# Side-chain replacements in a minibinder against a putative restriction endonuclease domain

The target was a putative restriction endonuclease domain-containing protein from unclassified Betaproteobacteria.

Target sequence: MRYRDLCDDPCFANVPGKIEIDVWGRMVMSPPGTYHALVQGRLCHRLAVLGGEPLGEAAIATAMGLFVTDAGWASAEFIRLHRGESPFMTAPELCVEIASPSNSAKEMEEKVAAYLGAGAQEVWILYLQSKRCEFYGQQGLLQQSRFPVDLSDLFK

Starting minibinder, the first template: SIESLLRIALGFVDPYLSKGMSPEEAVERAEELLRKIFGGSEERDREIRAVERILEEMVRELRR

Modelled complex:
Amino acid sequence: MRYRDLCDDPCFANVPGKIEIDVWGRMVMSPPGTYHALVQGRLCHRLAVLGGEPLGEAAIATAMGLFVTDAGWASAEFIRLHRGESPFMTAPELCVEIASPSNSAKEMEEKVAAYLGAGAQEVWILYLQSKRCEFYGQQGLLQQSRFPVDLSDLFK
Amino acid sequence: SIESLLRIALGFVDPYLSKGMSPEEAVERAEELLRKIFGGSEERDREIRAVERILEEMVRELRR
Repeated sequence: MRYRDLCDDPCFANVPGKIEIDVWGRMVMSPPGTYHALVQGRLCHRLAVLGGEPLGEAAIATAMGLFVTDAGWASAEFIRLHRGESPFMTAPELCVEIASPSNSAKEMEEKVAAYLGAGAQEVWILYLQSKRCEFYGQQGLLQQSRFPVDLSDLFK
Repeated sequence: SIESLLRIALGFVDPYLSKGMSPEEAVERAEELLRKIFGGSEERDREIRAVERILEEMVRELRR
């Protein structure tokens, strides 16, 4: 079964959450909790201040498989160059993962590496349990993101 | 594009080689994953076949 089949098949139209594909061809389904969805929606709304395009769940082909962001942001130039791609073959400038307690540290490390390797400028991890954010750039963990987005009260 | 697909497919090969697959096996598995992610349209299938030919030629050159 191919990614295109998942996008177009009515049997998968009601699958809760995102569907990812690992390097071994296995499908991984990640249904989100309600708090995950709340934080995701808040963040997507705030990303609008950046001027380009806030992204919801965007499918990105990486060297580690097909991953789907929880949120993201792309410049107008990125969209102009890549909007016909499904999945994207290059990561948008900002990729966001929202980690629930069920996500391992290793899973998050793999996604950070995958998105950065696919061309993202930053990858954010939002930790629902500890209610904190990490920002990763090409050179590692950042103290401050270069994207000027207000993250106050994101986890309330 | 063929260049983007090739870059992605070559990325798949690394974990396969690390698991002890031969170059032939690793490329075959990478081709399968590439079709799984990108296959199903005429334009994309044409690009995938071009990438497959490049990967297979690279493997043949290793045998010489």

All structures and binding changes described here were computational predictions, not experimental observations.

## p.Phe12Ser + p.Arg35Gln + p.Arg44Ala

This design was predicted to bind worse than the template. Ser12 in binder helix 1 still rested against target Ala63, though with less surface to offer than phenylalanine. Both arginines had been peripheral. Elsewhere, binder Gly40 lost its backbone hydrogen bond to target Arg4 while Ser41 gained a bond to it, leaving no clear cause.

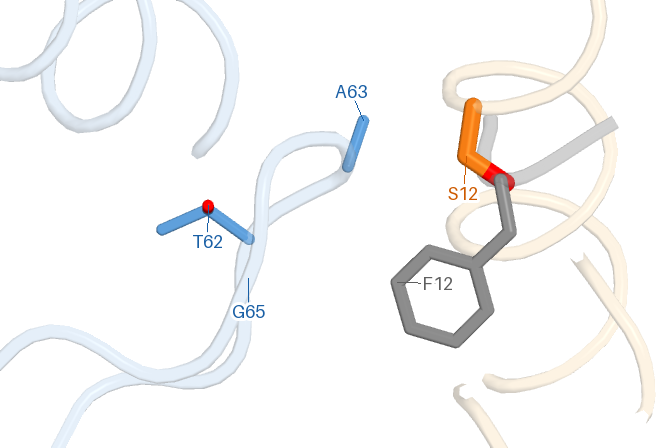
Binder p.Phe12Ser near target Thr62, Ala63 and Gly65, with the old side chain gray, the new one orange and target residues blue. Dashes in these pictures mark polar contacts in a single prediction; a bond that most other predictions lack is treated as absent in the text.

## p.Phe12Glu + p.Glu28Arg + p.Arg35Glu

Predicted affinity was much lower, and no reliable binding arrangement emerged. A carboxylate may have suited target Ala63 poorly, but the two charge reversals in binder helix 2 could also have contributed.

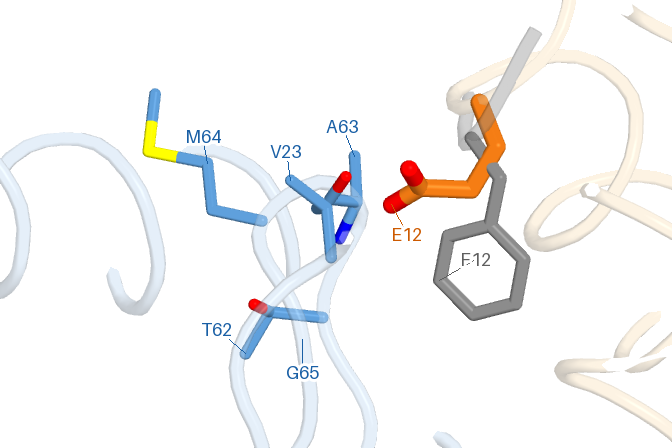
Binder p.Phe12Glu overlaid on the template's pose, near target Ala63 and Met64.

## p.Leu5Asn + p.Arg7Tyr + p.Arg35Thr + p.Arg44Ala

The modelled interaction got far weaker, with the binder's placement uncertain. In the template's first helix, Leu5 had packed against target Met89 and Arg7 had hydrogen-bonded to its backbone. Changing both plausibly undermined that anchor.

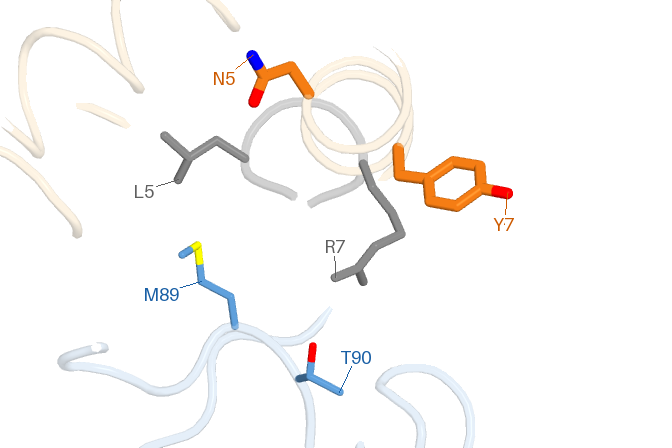
Binder p.Arg7Tyr and p.Leu5Asn overlaid on the template's pose, beside target Met89 and Thr90.

## p.Gly11Phe + p.Arg35Asp + p.Gly40Gln + p.Ser41Gln

The design was predicted to bind much worse and could not be docked convincingly. A ring at binder position 11 may have crowded target Ala63. Binder Gly40, whose backbone had bonded to target Arg4, may also have given its loop a shape that glutamine adopts less readily.

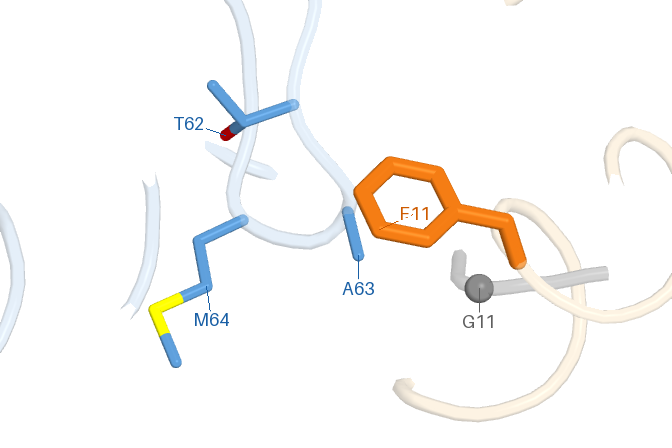
Binder p.Gly11Phe overlaid on the template's pose, near target Thr62, Ala63 and Met64.

## p.Arg29Glu + p.Leu33Tyr + p.Arg35Ser

These helix 2 replacements left predicted affinity far lower and the complex poorly defined. Binder Leu33 had lain against target Val23, where tyrosine was perhaps too bulky. The two arginines had only grazed the target.

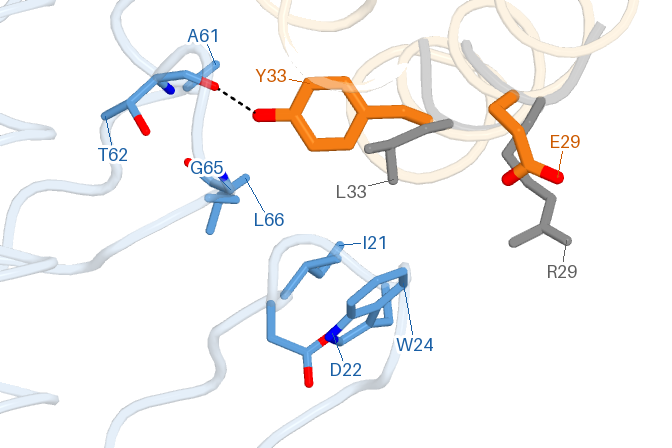
Binder p.Leu33Tyr and p.Arg29Glu near target Ile21, Trp24 and Gly65.

## p.Phe12Tyr + p.Lys19Glu + p.Phe38Gln

The modelled interaction was much weaker, without a trustworthy pose. Phe38 in binder helix 2 had covered target Ala61, Pro87 and Met89, a nonpolar patch ill suited to an amide. The binder's contacts from Phe12 to target Ala63 and from Lys19 to target Trp24 were also at stake.

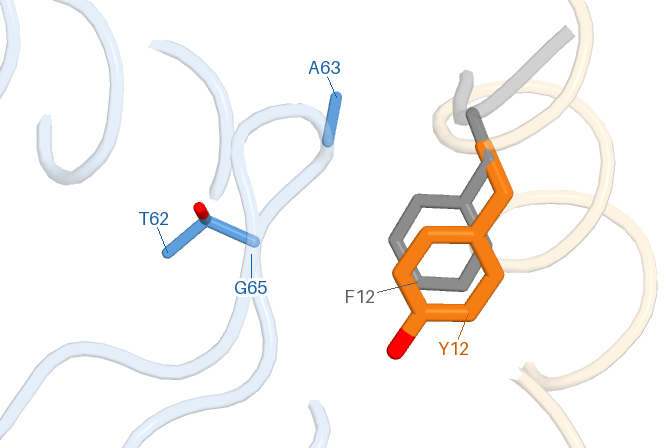
Binder p.Phe12Tyr overlaid on the template's pose, near target Thr62, Ala63 and Gly65.

## p.Tyr16Gly + p.Met21Gln + p.Arg44Ser

Predicted affinity dropped sharply, and the docking became unreliable. Tyr16 in binder helix 1 had packed against target Val23 and Trp24 and hydrogen-bonded to the Val23 backbone. Glycine offered no such side chain and tends to destabilize helices, making it the likeliest cause.

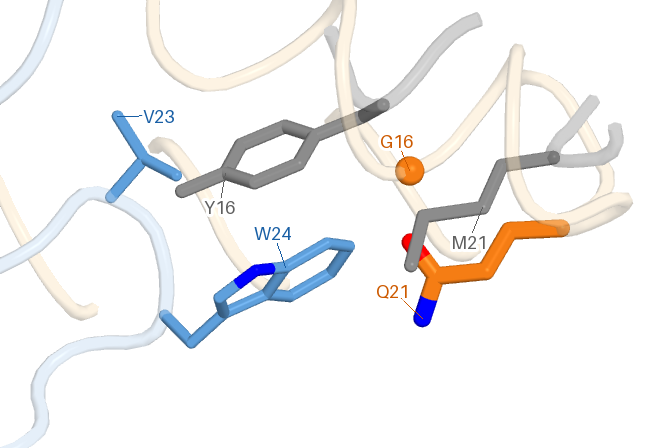
Binder p.Tyr16Gly and p.Met21Gln beside target Val23 and Trp24.

## p.Phe12Thr

This single replacement was predicted to bind far worse, with no dependable pose. It removed the binder's ring from target Ala63. Threonine's branching close to the backbone may also have fitted this helical position badly.

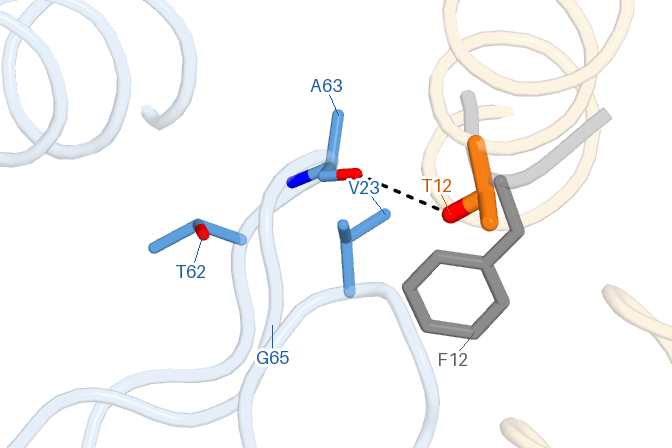
Binder p.Phe12Thr near target Val23, Ala63 and Gly65.

## p.Lys19Arg + p.Phe38Tyr + p.Ser41Arg

The modelled interaction weakened greatly, and the binder's position was doubtful. Tyr38 added a hydroxyl to the ring that had faced target Ala61, Pro87 and Met89, while binder Arg41 brought positive charge near target Arg4. Either could have been costly.

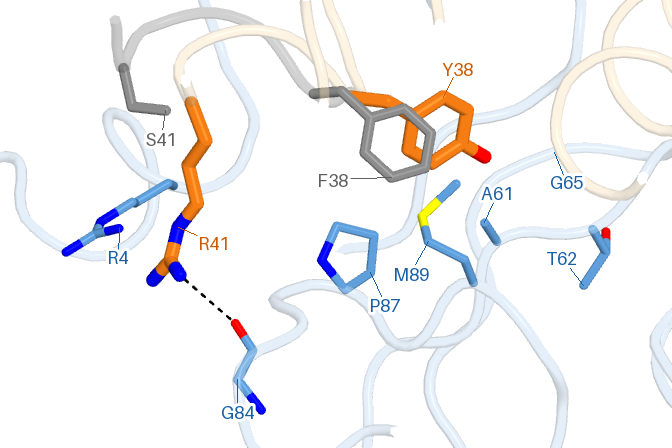
Binder p.Phe38Tyr and p.Ser41Arg near target Arg4, Ala61, Pro87 and Met89.

## p.Gly11Met + p.Tyr16Phe + p.Leu33Val + p.Arg35Lys

Predicted affinity was far lower, and no credible complex formed in the model. The binder lost the Tyr16 hydroxyl and shortened residue 33, both next to target Val23, while gaining bulk near target Ala63. These effects could not be separated.

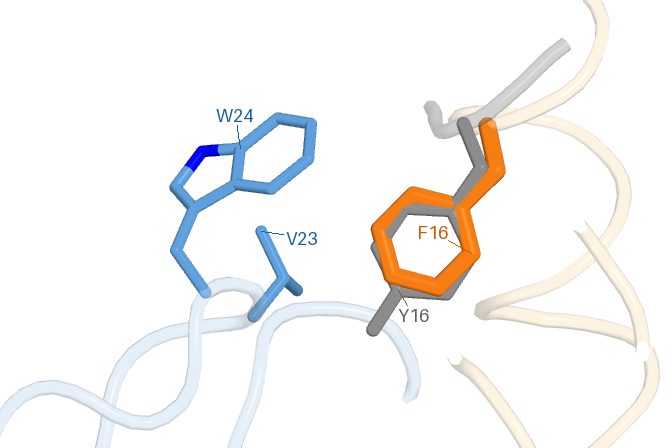
Binder p.Tyr16Phe overlaid on the template's pose, beside target Val23 and Trp24.

## p.Tyr16Phe

On its own, this replacement was predicted to bind worse. Binder Phe16 kept the packing against target Val23 and Trp24 but lost the hydrogen bond to the Val23 backbone, suggesting that the hydroxyl mattered. The previous design's larger loss probably involved its other replacements.

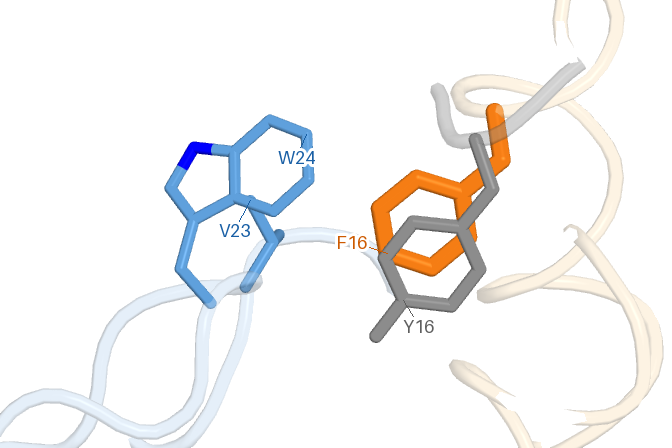
Binder p.Tyr16Phe beside target Val23 and Trp24.

## p.Phe12Gln + p.Tyr16Leu + p.Lys19Arg

The modelled interaction got weaker. Binder Gln12 and Arg19 maintained contact with target Ala63 and Trp24, respectively. Leu16 still reached Trp24 but gave up both the packing and the hydrogen bond at target Val23, consistent with a preference for tyrosine.

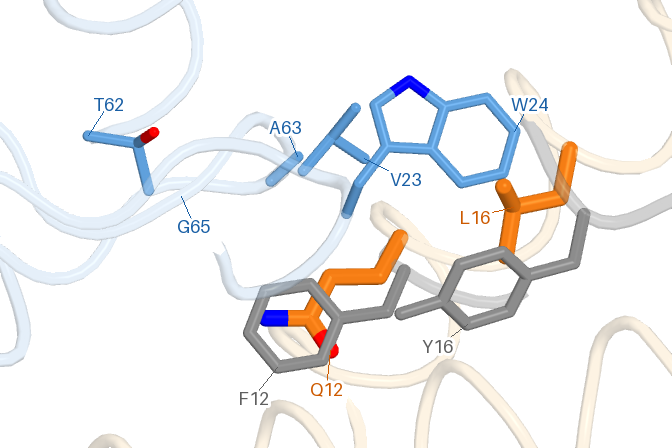
Binder p.Phe12Gln and p.Tyr16Leu near target Val23, Trp24 and Ala63.

## p.Ser1Asn + p.Ser4Lys + p.Ser41Thr

Predicted affinity was higher, and this design became the template. Lys4 in binder helix 1 kept the contact with target Met89 and added a salt bridge to target Glu85, a plausible source of the gain. In the binder's loop, Thr41 packed against target Arg4, although Gly40 lost its bond there. Asn1 remained marginal.

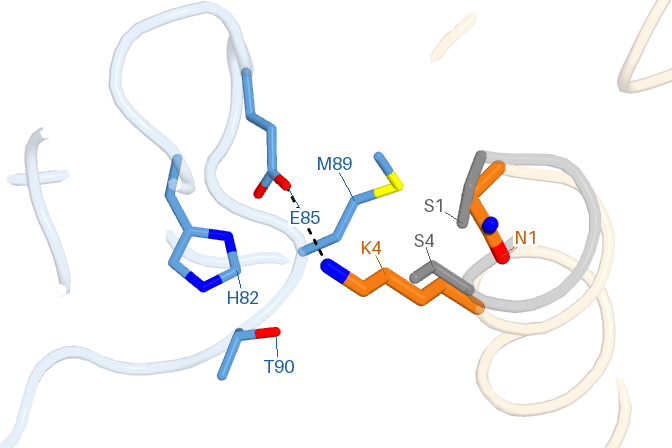
Binder p.Ser4Lys and p.Ser1Asn near target His82, Glu85 and Met89.

## p.Leu5Tyr + p.Gly11Ala + p.Phe12Tyr + p.Lys19His

This design was predicted to bind much worse than the new template. Binder Tyr5 still touched target Met89, Ala11 and Tyr12 met target Ala63, and His19 met target Trp24. With so much packing retained, the contacts did not explain the loss.

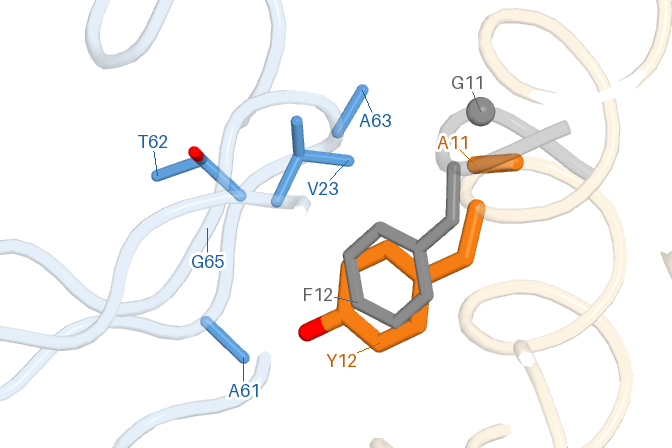
Binder p.Phe12Tyr and p.Gly11Ala near target Thr62, Ala63 and Gly65.

## p.Phe12Ser + p.Leu17Val + p.Met21Leu + p.Lys36Ile

The modelled interaction got stronger, and all four replacements were carried forward. Binder Ser12 now hydrogen-bonded to the backbone of target Ala63, and Leu21, in a loop, packed against target Trp24. Val17 made no lasting contact.

Ile36 in binder helix 2 gave up lysine's contact with target Met1 and hydrogen bond to target Gly25. It packed against target Ile21 and Gly25 and kept the backbone bond to target Tyr3, so a nonpolar side chain seemed to suit the site. Ser12 had also appeared in a weaker design, so its value may have depended on context.

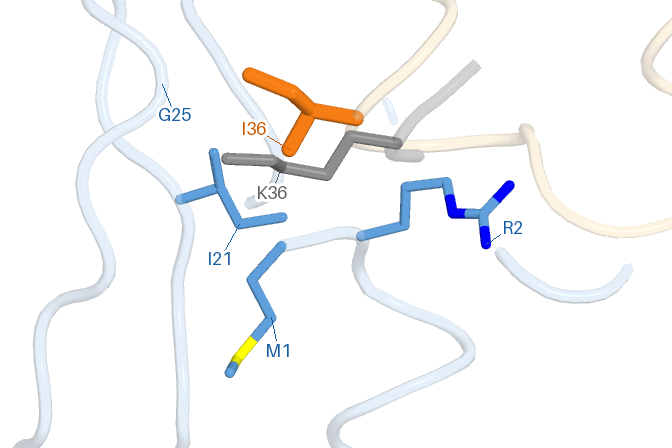
Binder p.Lys36Ile near target Met1, Arg2, Ile21 and Gly25.

## p.Lys19Arg + p.Leu21Lys + p.Leu33Glu

Predicted affinity fell steeply, leaving the pose unresolved. In the template, binder Leu21 had packed against target Trp24 and Leu33 against target Gly65, so charging both probably cost nonpolar contact. Arg19 might also have disturbed Lys19's salt bridge to target Glu110.

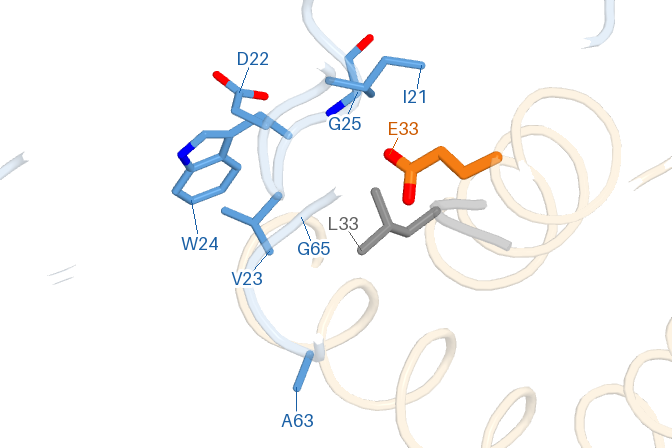
Binder p.Leu33Glu near target Ile21, Val23 and Gly65.

## p.Pro15Ile

The design was predicted to bind better and became the template. Binder Pro15 had touched target Met64, whereas Ile15 packed against both Ala63 and Met64. Removing proline may also have steadied helix 1. The gain came despite binder Arg29 losing a hydrogen bond to the target Trp24 backbone.

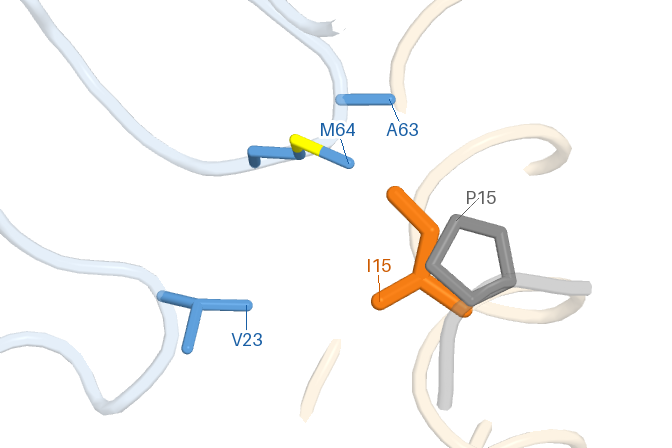
Binder p.Pro15Ile near target Val23, Ala63 and Met64.

## p.Leu10Ala + p.Ser12Arg + p.Ile15Thr + p.Ile36Leu

The modelled interaction became far weaker. Binder Arg12 lost serine's hydrogen bond to target Ala63, and Thr15 only skimmed the surface that isoleucine had covered. Leu36 kept target Ile21 but traded Gly25 for Arg2, while position 10 stayed off the interface. Several losses probably added up.

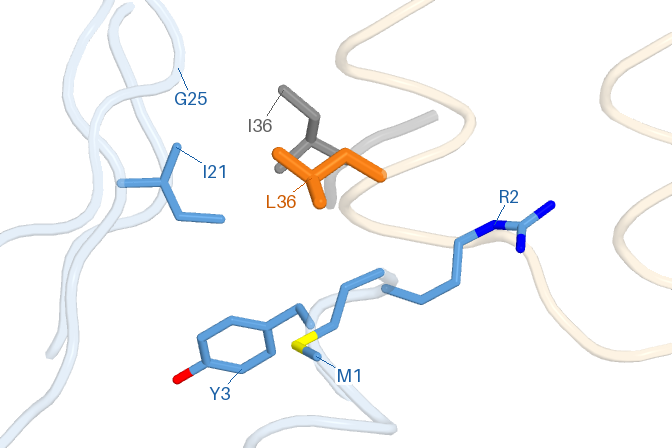
Binder p.Ile36Leu near target Arg2, Tyr3, Ile21 and Gly25.

## p.Arg7Leu + p.Ile8Lys + p.Leu33Met

Predicted affinity was lower despite new contacts. Binder Met33 reached target Ile21, Val23 and Gly25 as well as Gly65, and Lys8 hydrogen-bonded to the backbones of target Ala61 and Met89. However, Arg7's bond and Ile8's packing at Met89 disappeared, and partly burying lysine's charge may have been costly.

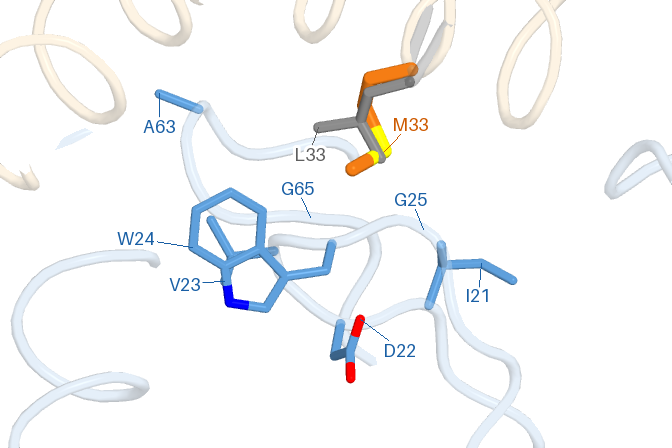
Binder p.Leu33Met near target Ile21, Val23, Gly25 and Gly65.

## The best design and what this target wants

The best design combined p.Ser1Asn + p.Ser4Lys + p.Phe12Ser + p.Pro15Ile + p.Leu17Val + p.Met21Leu + p.Lys36Ile + p.Ser41Thr. It was predicted to bind far better than the starting minibinder, with a confidently modelled interface.

Final sequence: NIEKLLRIALGSVDIYVSKGLSPEEAVERAEELLRIIFGGTEERDREIRAVERILEEMVRELRR

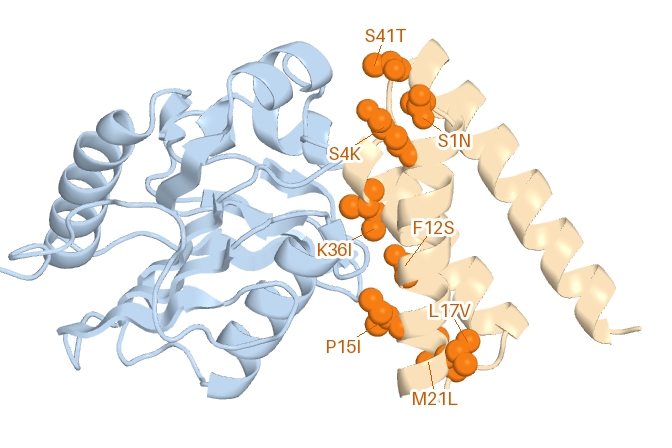
The final complex, with the target pale blue, the binder pale orange and side chains that differ from the start as orange spheres.

The predictions favored nonpolar cover for the target's loops: binder Leu5, Ile8 and Phe38 around Met89, Ile15 against Ala63 and Met64, Leu21 against Trp24, and Leu33 and Ile37 against Gly65. Binder Ile36 similarly covered the target's strand residues Ile21 and Gly25.

They also favored well-placed polar groups, with binder Arg7, Ser12 and Tyr16 bonding to the target backbone at Met89, Ala63 and Val23, and Lys4 pairing with target Glu85. Single replacements directly supported isoleucine over proline at binder position 15 and tyrosine over phenylalanine at 16. The other preferences were inferred from combined changes.

The predictions argued against threonine at binder position 12 and against losing the Tyr16 hydroxyl. More tentatively, they disfavored bulk at 11, charge at 8, 21 or 33, and polar groups at 38.